# Recognition of a carbon-nitrogen hydrolase family protein by a helical minibinder

This site poses a problem of mixed chemistry. Tyrosines and aliphatic side chains lie among acidic residues and exposed backbone, so a partner must cover nonpolar surface while accommodating the polar groups beside it. The target is a carbon-nitrogen hydrolase family protein, or possibly one domain of it, and the binder is a three-helix protein of 94 residues.

Target sequence: MKVASIQMNVREDKEKNIQKALKFVDQAAKEGAKLVCLPEYIDYMGPDDKELKQKISETIPGPTTNLFSEKAKELGIYINCGSFMEKADDGRSYNTSVLFNDQGEIIATYRKMHLYDVEMEDRISIKESDAIKPGTELSVVDTPVGKMGLSICYDVRFPELYRSLALQGAQIMFIPAAFPIYTGYLHWELLIRARAVENQCYVIATGQYGFYDTGEGVEDAKYGSSMIVDPWGTVIARAPEGEGIITADIDITKVDEFRNTIPCFEHRKPEYYQL

Starting binder: GKEQAKKDRKELKKLLKKLRKLMKQFHAKAIEVRASGNRTGAADAIIYKLLSQILDIQAKMLKIIVRMLNAGSDLPFAEKMAKILKIMYKMVHS

In silico complex, binder last:
């Protein structure tokens, strides 16, 4: 099965971002992709404004999912729409990934579990959880084309999530992201490949690329380097500089082949790990 | 007092200018290495040196901002500098 990872820049205009994403999905399908993946926050990247984020947040189903539902059905493809902001019940938003089947049905949702909350010094902190409500549930779905596990960006730093997805049978794991340049250079590939090889699964990592305005006269850039990694930890496709589509052929039968070669799941000793 | 607030304001502006320059240099080097596909120990040494300098400046800025906030001096400026530093800190640490 041919899969695609769409590396794109995302900025402040939600309508332009979504239309760009839909255009890239059309292009990926023309290239023969049957499963197409988009980055984290396909709706908005810009100044951190809680009121604006709440204003642009949607219910699921809603306008954004309706557009991707229609696209998936029209093209006869699976779409992981990356993530976008979903309305929560407490005035915050979820950061939510949605997976569509080839009939345009929503078959899985995942709300980002791990959020970046940091005390820098007395009276100064960074709290993603002020605007984003964390999810509390894993998301694994069985499909005719493979068992799929959902995750988002910062989750990649938590191997326990991915091991749990694999233990629920995930063969393909998605990592849509908006990864910063600094830790992107140092950690992005290392973490992606580790999650693939240690769980003996395919990983489709799909990053935002390029500059955006963070507010207060500060410009930031997202790392990109979107990649598709096989169950052996080999990078079988990697995005070049710029916006674009990368593709690879994946074979889910290789998941069982590699797991039989090095049967790590059979050799686990969780009764002694004391977690 | 007012004299310390003027001194702190001037120092924060100087540190921010340095921080912006160093972060631009980091971005340029990281992009260069990514584009070439040739990550070397020499390239990593440059990146780690830039990162060390960025962290040092961020720590110095943070101490001054906290001092201004605790003293209640030049609060609109101190709060703006805090917002800027939080953005730049998250870019480096997340």
């Amino acid at each position: 099965m041919k899969v695609a990872s769409i590396q794109m820049n995302v900025r402040e205009d939600k309508e332009k971002n979504i239309q760009k994403a839909l255009k890239f999905v059309d292009q990926a399908a023309k290239e023969g992709a049957k499963l197409v993946c988009l980055p984290e926050y396909i709706d908005y990247m810009g100044p951190d404004d809680k009121e604006l984020k709440q204003k642009i947040s949607e219910t699921i189903p809603g306008p954004t999912t309706n557009l991707f539902s229609e696209k998936a059905k029209e093209l006869g493809i699976y779409i992981n729409c990356g993530s976008f902001m979903e309305k929560a019940d407490d005035g915050r938003s979820y950061n939510t990934s949605v997976l569509f089947n080839d009939q345009g049905e929503i078959i899985a949702t995942y709300r980002k579990m791990h959020l970046y909350d940091v005390e820098m010094e007395d009276r100064i902190s960074i709290k993603e959880s002020d605007a984003i409500k964390p999810g509390t549930e894993l998301s694994v779905v069985d499909t005719p084309v493979g068992k799929m596990g959902l995750s988002i960006c910062y989750d990649v730093r938590f191997p326990e999530l991915y091991r749990s997805l694999a233990l629920q049978g995930a063969q393909i794991m998605f990592i849509p992201a908006a990864f910063p340049i600094y830790t992107g250079y140092l950690h992005w590939e290392l973490l992606i490949r580790a999650r693939a090889v240690e769980n003996q699964c395919y990983v489709i990592a799909t990053g935002q690329y390029g500059f955006y305005d963070t507010g207060e006269g500060v410009e930031d850039a997202k790392y990109g380097s979107s990649m598709i990694v096989d169950p052996w930890g080999t990078v079988i496709a990697r995005a070049p500089e710029g916006e674009g589509i990368i593709t690879a052929d994946i074979d889910i039968t290789k998941v069982d082949e590699f797991r039989n070669t090095i049967p790590c799941f059979e050799h686990r000793k969780p009764e002694y790990y004391q977690l | 007092g007012k004299e310390q607030a003027k001194k702190d304001r001037k120092e924060l502006k100087k540190l921010l200018k340095k921080l912006r320059k160093l972060m631009k240099q980091f971005h340029a080097k990281a992009i260069e290495v990514r584009a070439s596909g040739n990550r070397t120990g020499a390239a990593d040494a440059i990146i780690y040196k830039l990162l060390s300098q960025i962290l040092d400046i961020q720590a110095k800025m943070l101490k001054i901002i906290v001092r201004m906030l605790n003293a209640g001096s030049d609060l609109p400026f101190a709060e703006k500098m805090a917002k800027i530093l939080k953005i730049m800190y998250k870019m480096v640490h997340s």

The structures and binding outcomes described here are all predictions, with no experimental measurement behind them. Each design is compared with the baseline, the best design up to that point. Mutations are always in the binder, and every residue numbered above 94 belongs to the target.

## Helix 3 and the acidic rim

Introduced into the starting binder, Leu55Gln + Met91Gln produces a gain in predicted binding, and this design becomes the baseline. Met91, in helix 3, lies against target Tyr182 and Asp220. Glutamine preserves that packing and adds a hydrogen bond to the backbone of Glu219. Position 55, in helix 2, makes no lasting target contact with either side chain. The new bond is a plausible source of the gain, although the two mutations are not tested separately.

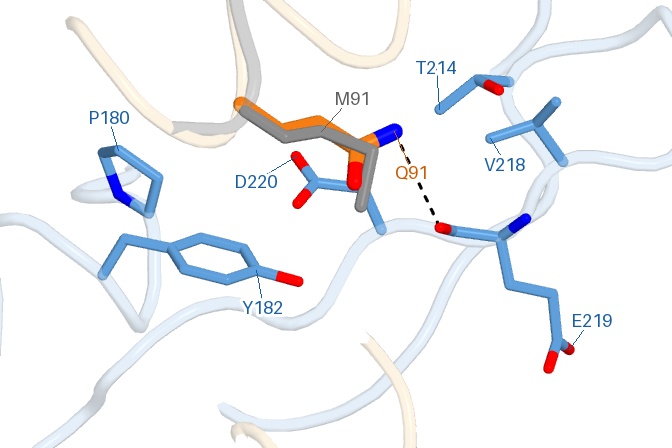
Met91Gln near target Tyr182, Glu219 and Asp220, with the old side chain gray, the new one orange and target residues blue. Here and below, any dashes link polar atoms that lie close in one sampled model; the text goes by what most predictions agree on, which may be fewer bonds.

Against the baseline, the Lys83Arg variant roughly ties on predicted affinity and is not kept. Both side chains reach from helix 3 to pack against target Glu216 and form a salt bridge with it. The carboxylate appears equally well served by either cation.

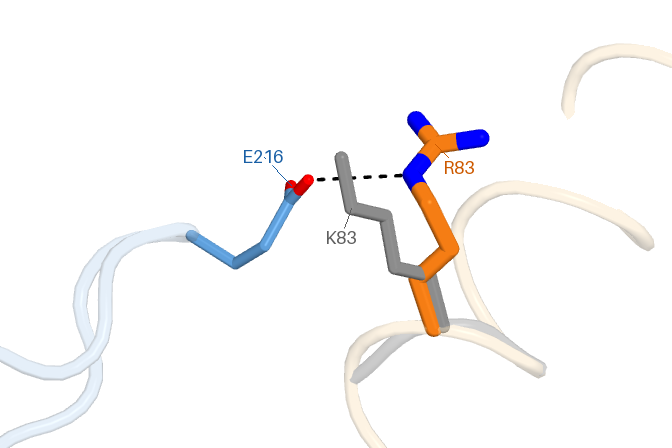
Lys83Arg beside target Glu216.

## The tyrosine patch and its flanks

The Met23Leu mutant looks like a step backward in predicted binding. Leucine, like methionine, rests on target Tyr182 from helix 1, but farther along that helix Ala30 loses contact with Ile181 and the Ala35 backbone loses its hydrogen bond to Glu241. A branched side chain may seat the helix less comfortably than flexible methionine does.

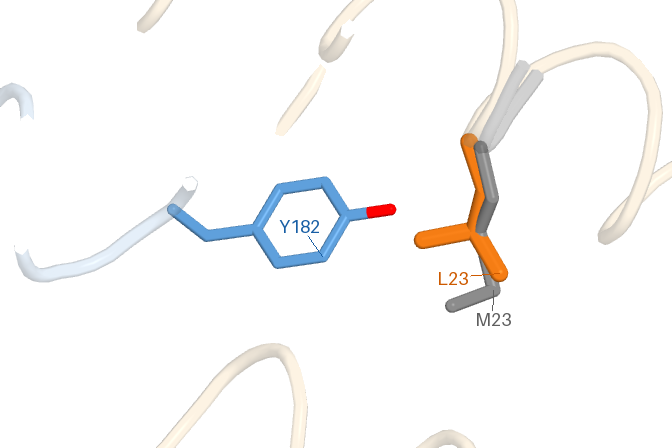
Met23Leu beside target Tyr182.

Placed in the baseline, Lys86Gln produces essentially no net change in predicted binding and is set aside. From helix 3, either residue lies across target Ile124 and Ile126 and hydrogen bonds to the Ser125 backbone. This suggests that a slender side chain with a donor at its tip suffices, with or without a charge.

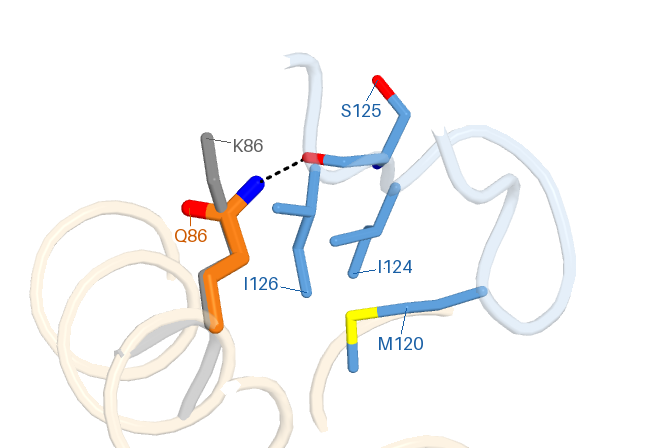
Lys86Gln beside target Ile124, Ser125 and Ile126.

The Ala35Gly + Gln91Glu variant draws about level with the baseline on computed affinity and is not adopted. In helix 1, Gly35 keeps the backbone hydrogen bond to target Glu241 but gives up alanine's packing. Glu91 exchanges the bond to Glu219 for a hydrogen bond to Tyr212 and a salt bridge with Lys222, while bringing its charge close to Asp220. Attraction and repulsion may cancel.

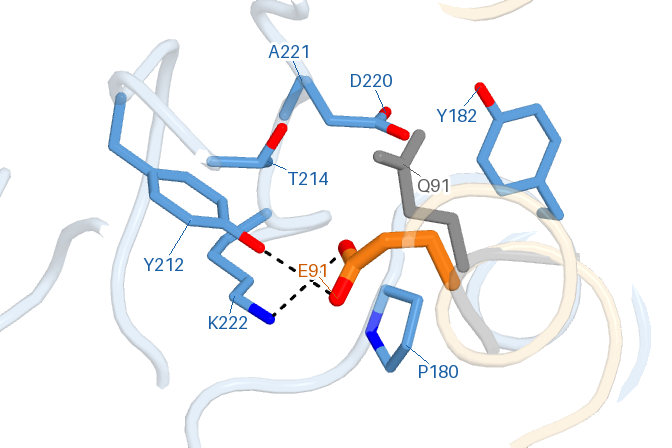
Gln91Glu among target Tyr182, Tyr212, Asp220 and Lys222.

The Lys86Tyr + Ile87Leu mutant comes out behind the baseline in predicted binding. Tyr86 still touches target Ile126 but loses Ile124 and the bond to the Ser125 backbone, and binder Val66 and Leu69 also part from Ile124. Leu87 retains isoleucine's contacts with Thr214, Glu216 and Val218. The rigid ring is the likelier cause, since glutamine at position 86 preserves the lost interactions, but leucine may contribute.

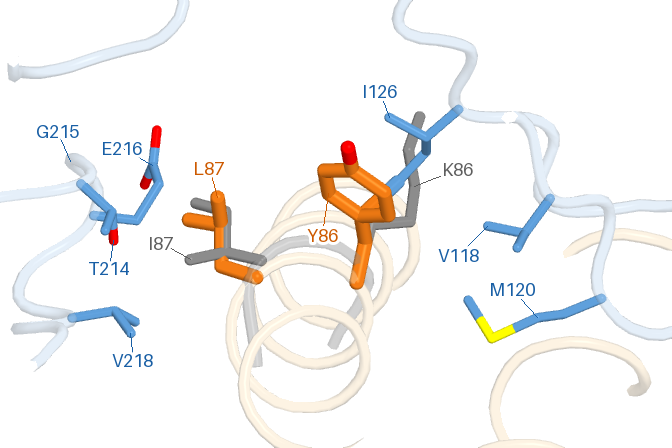
Lys86Tyr + Ile87Leu near target Ile126, Thr214, Glu216 and Val218.

## Helix 2 and the preceding loop

Introduced into the baseline, Leu62Asp produces a loss in predicted binding. Leucine in helix 2 packs against target Met120 and Glu121. Aspartate touches Met120, Asp122 and Ile124 and hydrogen bonds to the Asp122 backbone, but it also sits near that residue's carboxylate. Repulsion along this acidic stretch probably outweighs the new bond.

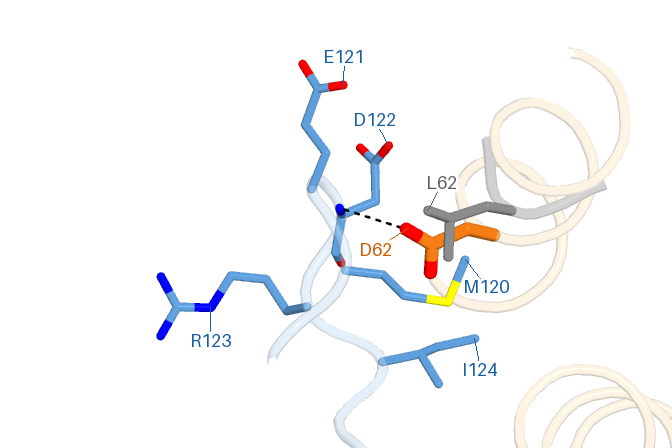
Leu62Asp beside target Met120, Glu121, Asp122 and Ile124.

Against the baseline, the Asp44Ser variant loses on predicted affinity. Both residues hydrogen bond from helix 2 to target Tyr185, and no other contact changes, so the contacts alone do not explain the loss. A carboxylate may simply be a stronger partner for tyrosine than a short, neutral hydroxyl.

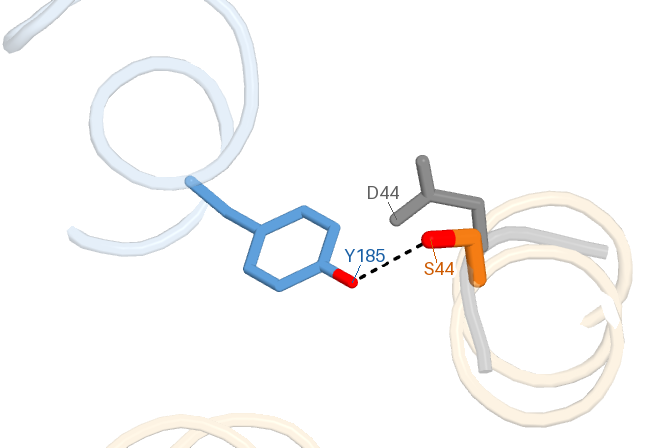
Asp44Ser beside target Tyr185.

The Leu69Asp + Lys83Phe mutant looks like a large step backward in modelled binding. Leu69, in helix 2, covers target Arg123 and Ile124, whereas aspartate offers only a salt bridge with Arg123. Phe83 still lies against Glu216 but cannot pair with its charge. Binder Val66 also loses its packing on Glu121 and Ile124. Either mutation could be responsible, and the new ion pair evidently does not compensate.

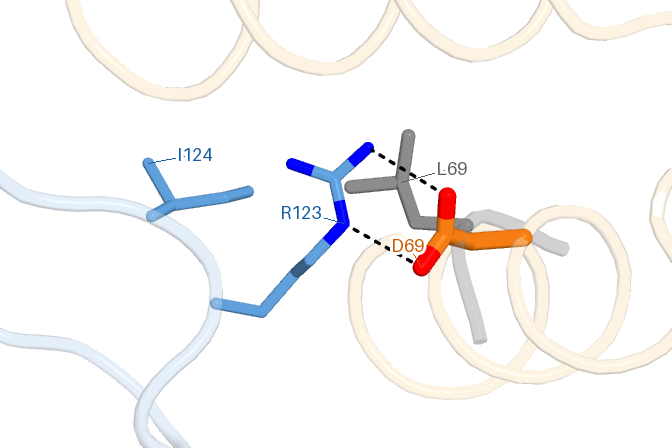
Leu69Asp beside target Arg123 and Ile124.

Applied to the baseline, Arg39Val + Val66Lys produces a large loss in predicted binding. Arg39, in the loop before helix 2, packs on target Tyr185 and hydrogen bonds to its backbone, while valine only grazes it. Lys66 gains a salt bridge with Glu121 but surrenders valine's contacts with Arg123 and Ile124. Packing is thus lost on two separate patches, and the share of each in the outcome is unknown.

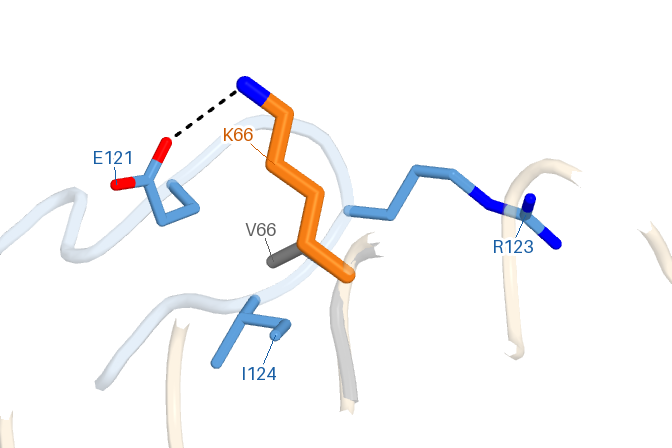
Val66Lys beside target Glu121, Arg123 and Ile124.

## The margins of Tyr185 and Ile124

The Val33Ile + Ala43Lys variant roughly ties with the baseline on predicted affinity and is not retained. Isoleucine in helix 1 meets target Tyr185 much as valine does, and position 43 in helix 2 scarcely reaches that ring as either alanine or lysine. The added bulk seems to find little new surface to cover.

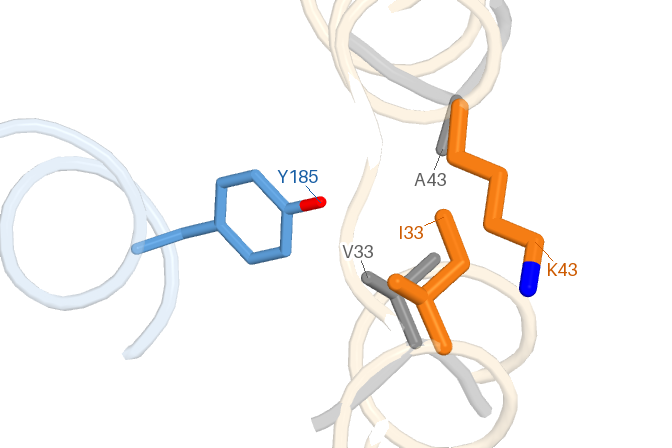
Val33Ile + Ala43Lys around target Tyr185.

The Ile65Val mutant looks about even in predicted binding, and the baseline stands. Both side chains, in helix 2, only brush target Ile124, so the missing carbon probably contributes little.

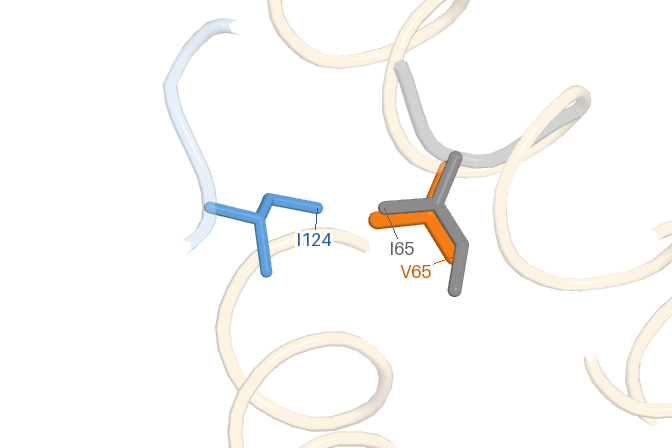
Ile65Val near target Ile124.

Introduced into the baseline, Leu62Ser produces little net change in predicted binding and is not carried forward. Serine stays against target Glu121 but no longer reaches Met120, which binder Leu85 now contacts. Because a small polar residue is tolerated here, the earlier loss with aspartate is better attributed to its charge than to the removal of leucine.

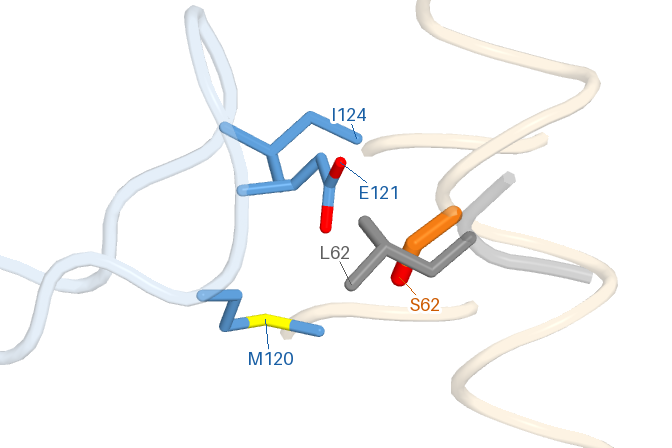
Leu62Ser near target Met120, Glu121 and Ile124.

## Helix 1 and the surface from Tyr182 to Glu241

Against the baseline, the His27Glu variant wins on predicted affinity and becomes the new baseline. Histidine in helix 1 touches target Ile181, Tyr182, Phe211 and Ala221 and hydrogen bonds to Tyr182. Glutamate gives up Phe211 and Ala221 but keeps the rest, and the backbone of binder Met23 regains a hydrogen bond to Tyr182 seen in the starting design. A flexible polar side chain may let the helix settle better around this tyrosine.

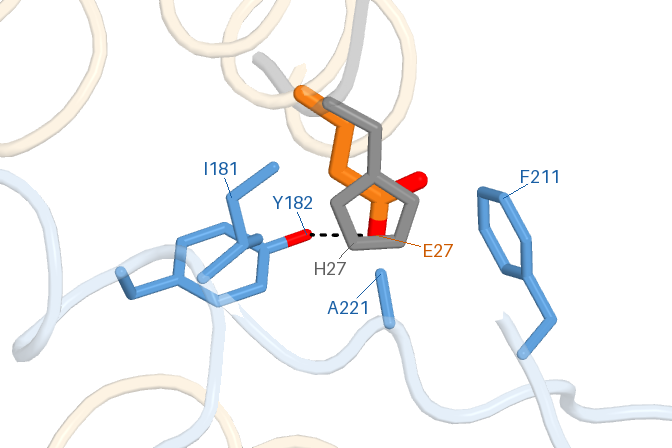
His27Glu among target Ile181, Tyr182, Phe211 and Ala221.

The Glu27Gln + Arg34Met mutant appears comparable to this baseline in predicted binding and is not kept. Gln27 preserves the hydrogen bond to target Tyr182, while its packing moves from Ile181 and Tyr182 to Ala221. Met34, also in helix 1, keeps arginine's packing against Tyr209, Tyr223 and Glu241 but loses the Glu241 salt bridge and the bond to the Tyr223 backbone. Neither charge seems essential, although opposing effects could be hidden in the pair.

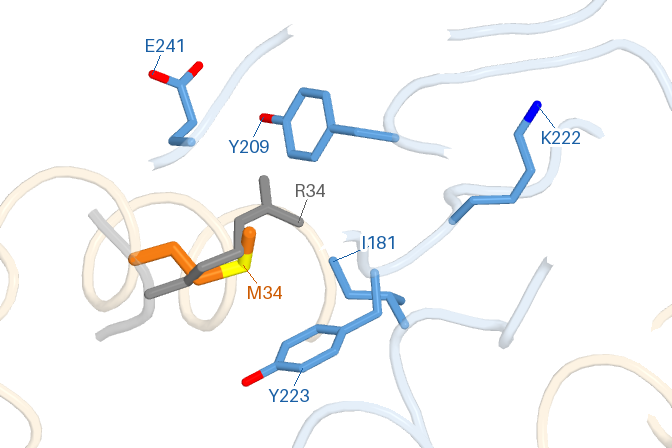
Arg34Met beside target Tyr209, Tyr223 and Glu241.

Added to the baseline, Ala35Arg produces no appreciable change in predicted binding and is left out. Arginine replaces alanine's backbone hydrogen bond to target Glu241 with a salt bridge, while neighboring Arg34 loses its packing on Tyr223. As Arg34 already pairs with Glu241, a second cation may have little to add.

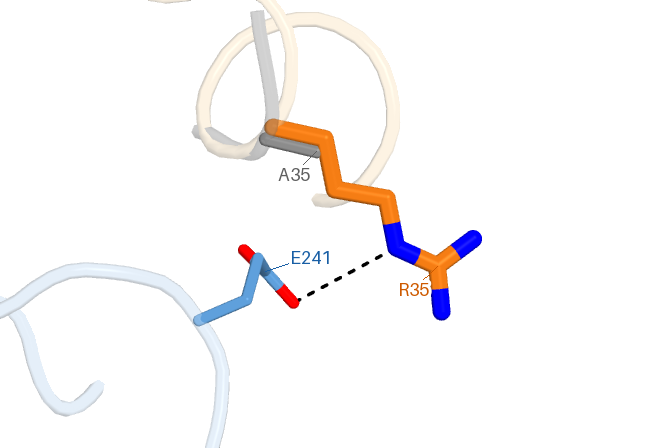
Ala35Arg beside target Glu241.

Against the baseline, the Phe26Ile + Gln91Trp variant loses heavily on predicted affinity. Ile26, in helix 1, still touches target Tyr182, though without an aromatic ring. Trp91 packs against and hydrogen bonds to Asp220, but loses glutamine's contact with Tyr182 and its bond to the Glu219 backbone. The Met23 backbone bond to Tyr182 also disappears. The indole may be too bulky for this position, but its effect cannot be separated from the loss of phenylalanine.

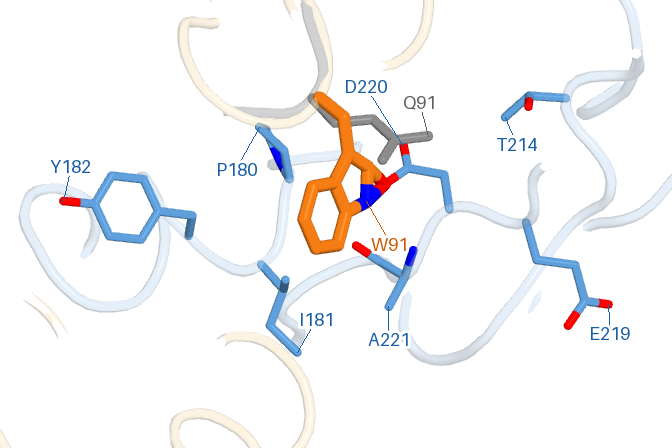
Gln91Trp near target Tyr182, Glu219 and Asp220.

## The assembled interface

The best design carries His27Glu + Leu55Gln + Met91Gln. Its predicted binding is far better than that of the starting binder, and its interface is modelled with confidence.

Final binder: GKEQAKKDRKELKKLLKKLRKLMKQFEAKAIEVRASGNRTGAADAIIYKLLSQIQDIQAKMLKIIVRMLNAGSDLPFAEKMAKILKIMYKQVHS

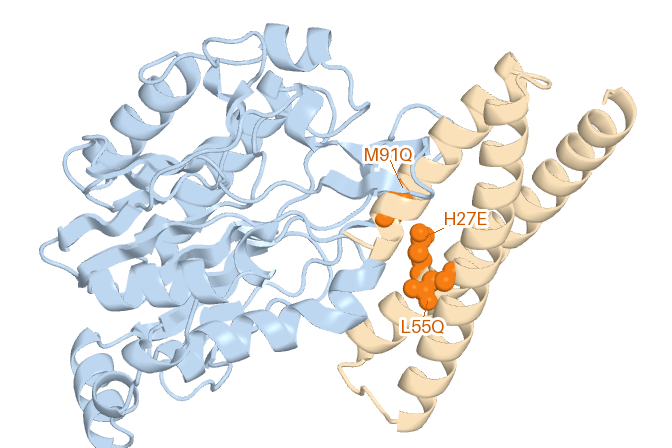
The final complex, with the target pale blue, the binder pale orange and the side chains that differ from the start as orange spheres.

The predictions favor a binder that surrounds the target's two tyrosines with both packing and hydrogen bonds. At Tyr182, this means methionine at binder position 23 and flexible polar residues at 27 and 91, glutamate and glutamine in the best design, with Phe26 alongside. At Tyr185, aspartate is preferred to serine at position 44, and Arg39 is probably worth preserving.

Along the target's Met120 to Ile126 stretch, the predictions favor aliphatic residues at 66 and 69 and a slender donor, lysine or glutamine, at 86. Lysine or arginine at 83 suits Glu216. These preferences rest partly on paired mutations and are correspondingly less certain. Positions 33, 35, 43 and 65 appear tolerant of the changes tried, and position 62 accepts leucine or serine.

The features to avoid are a negative charge at 62, leucine at 23 and, probably, large aromatic rings at 86 and 91. No design that adds a salt bridge to the target by mutation is predicted to bind better, and those that give up packing on Ile124 in the exchange fare much worse.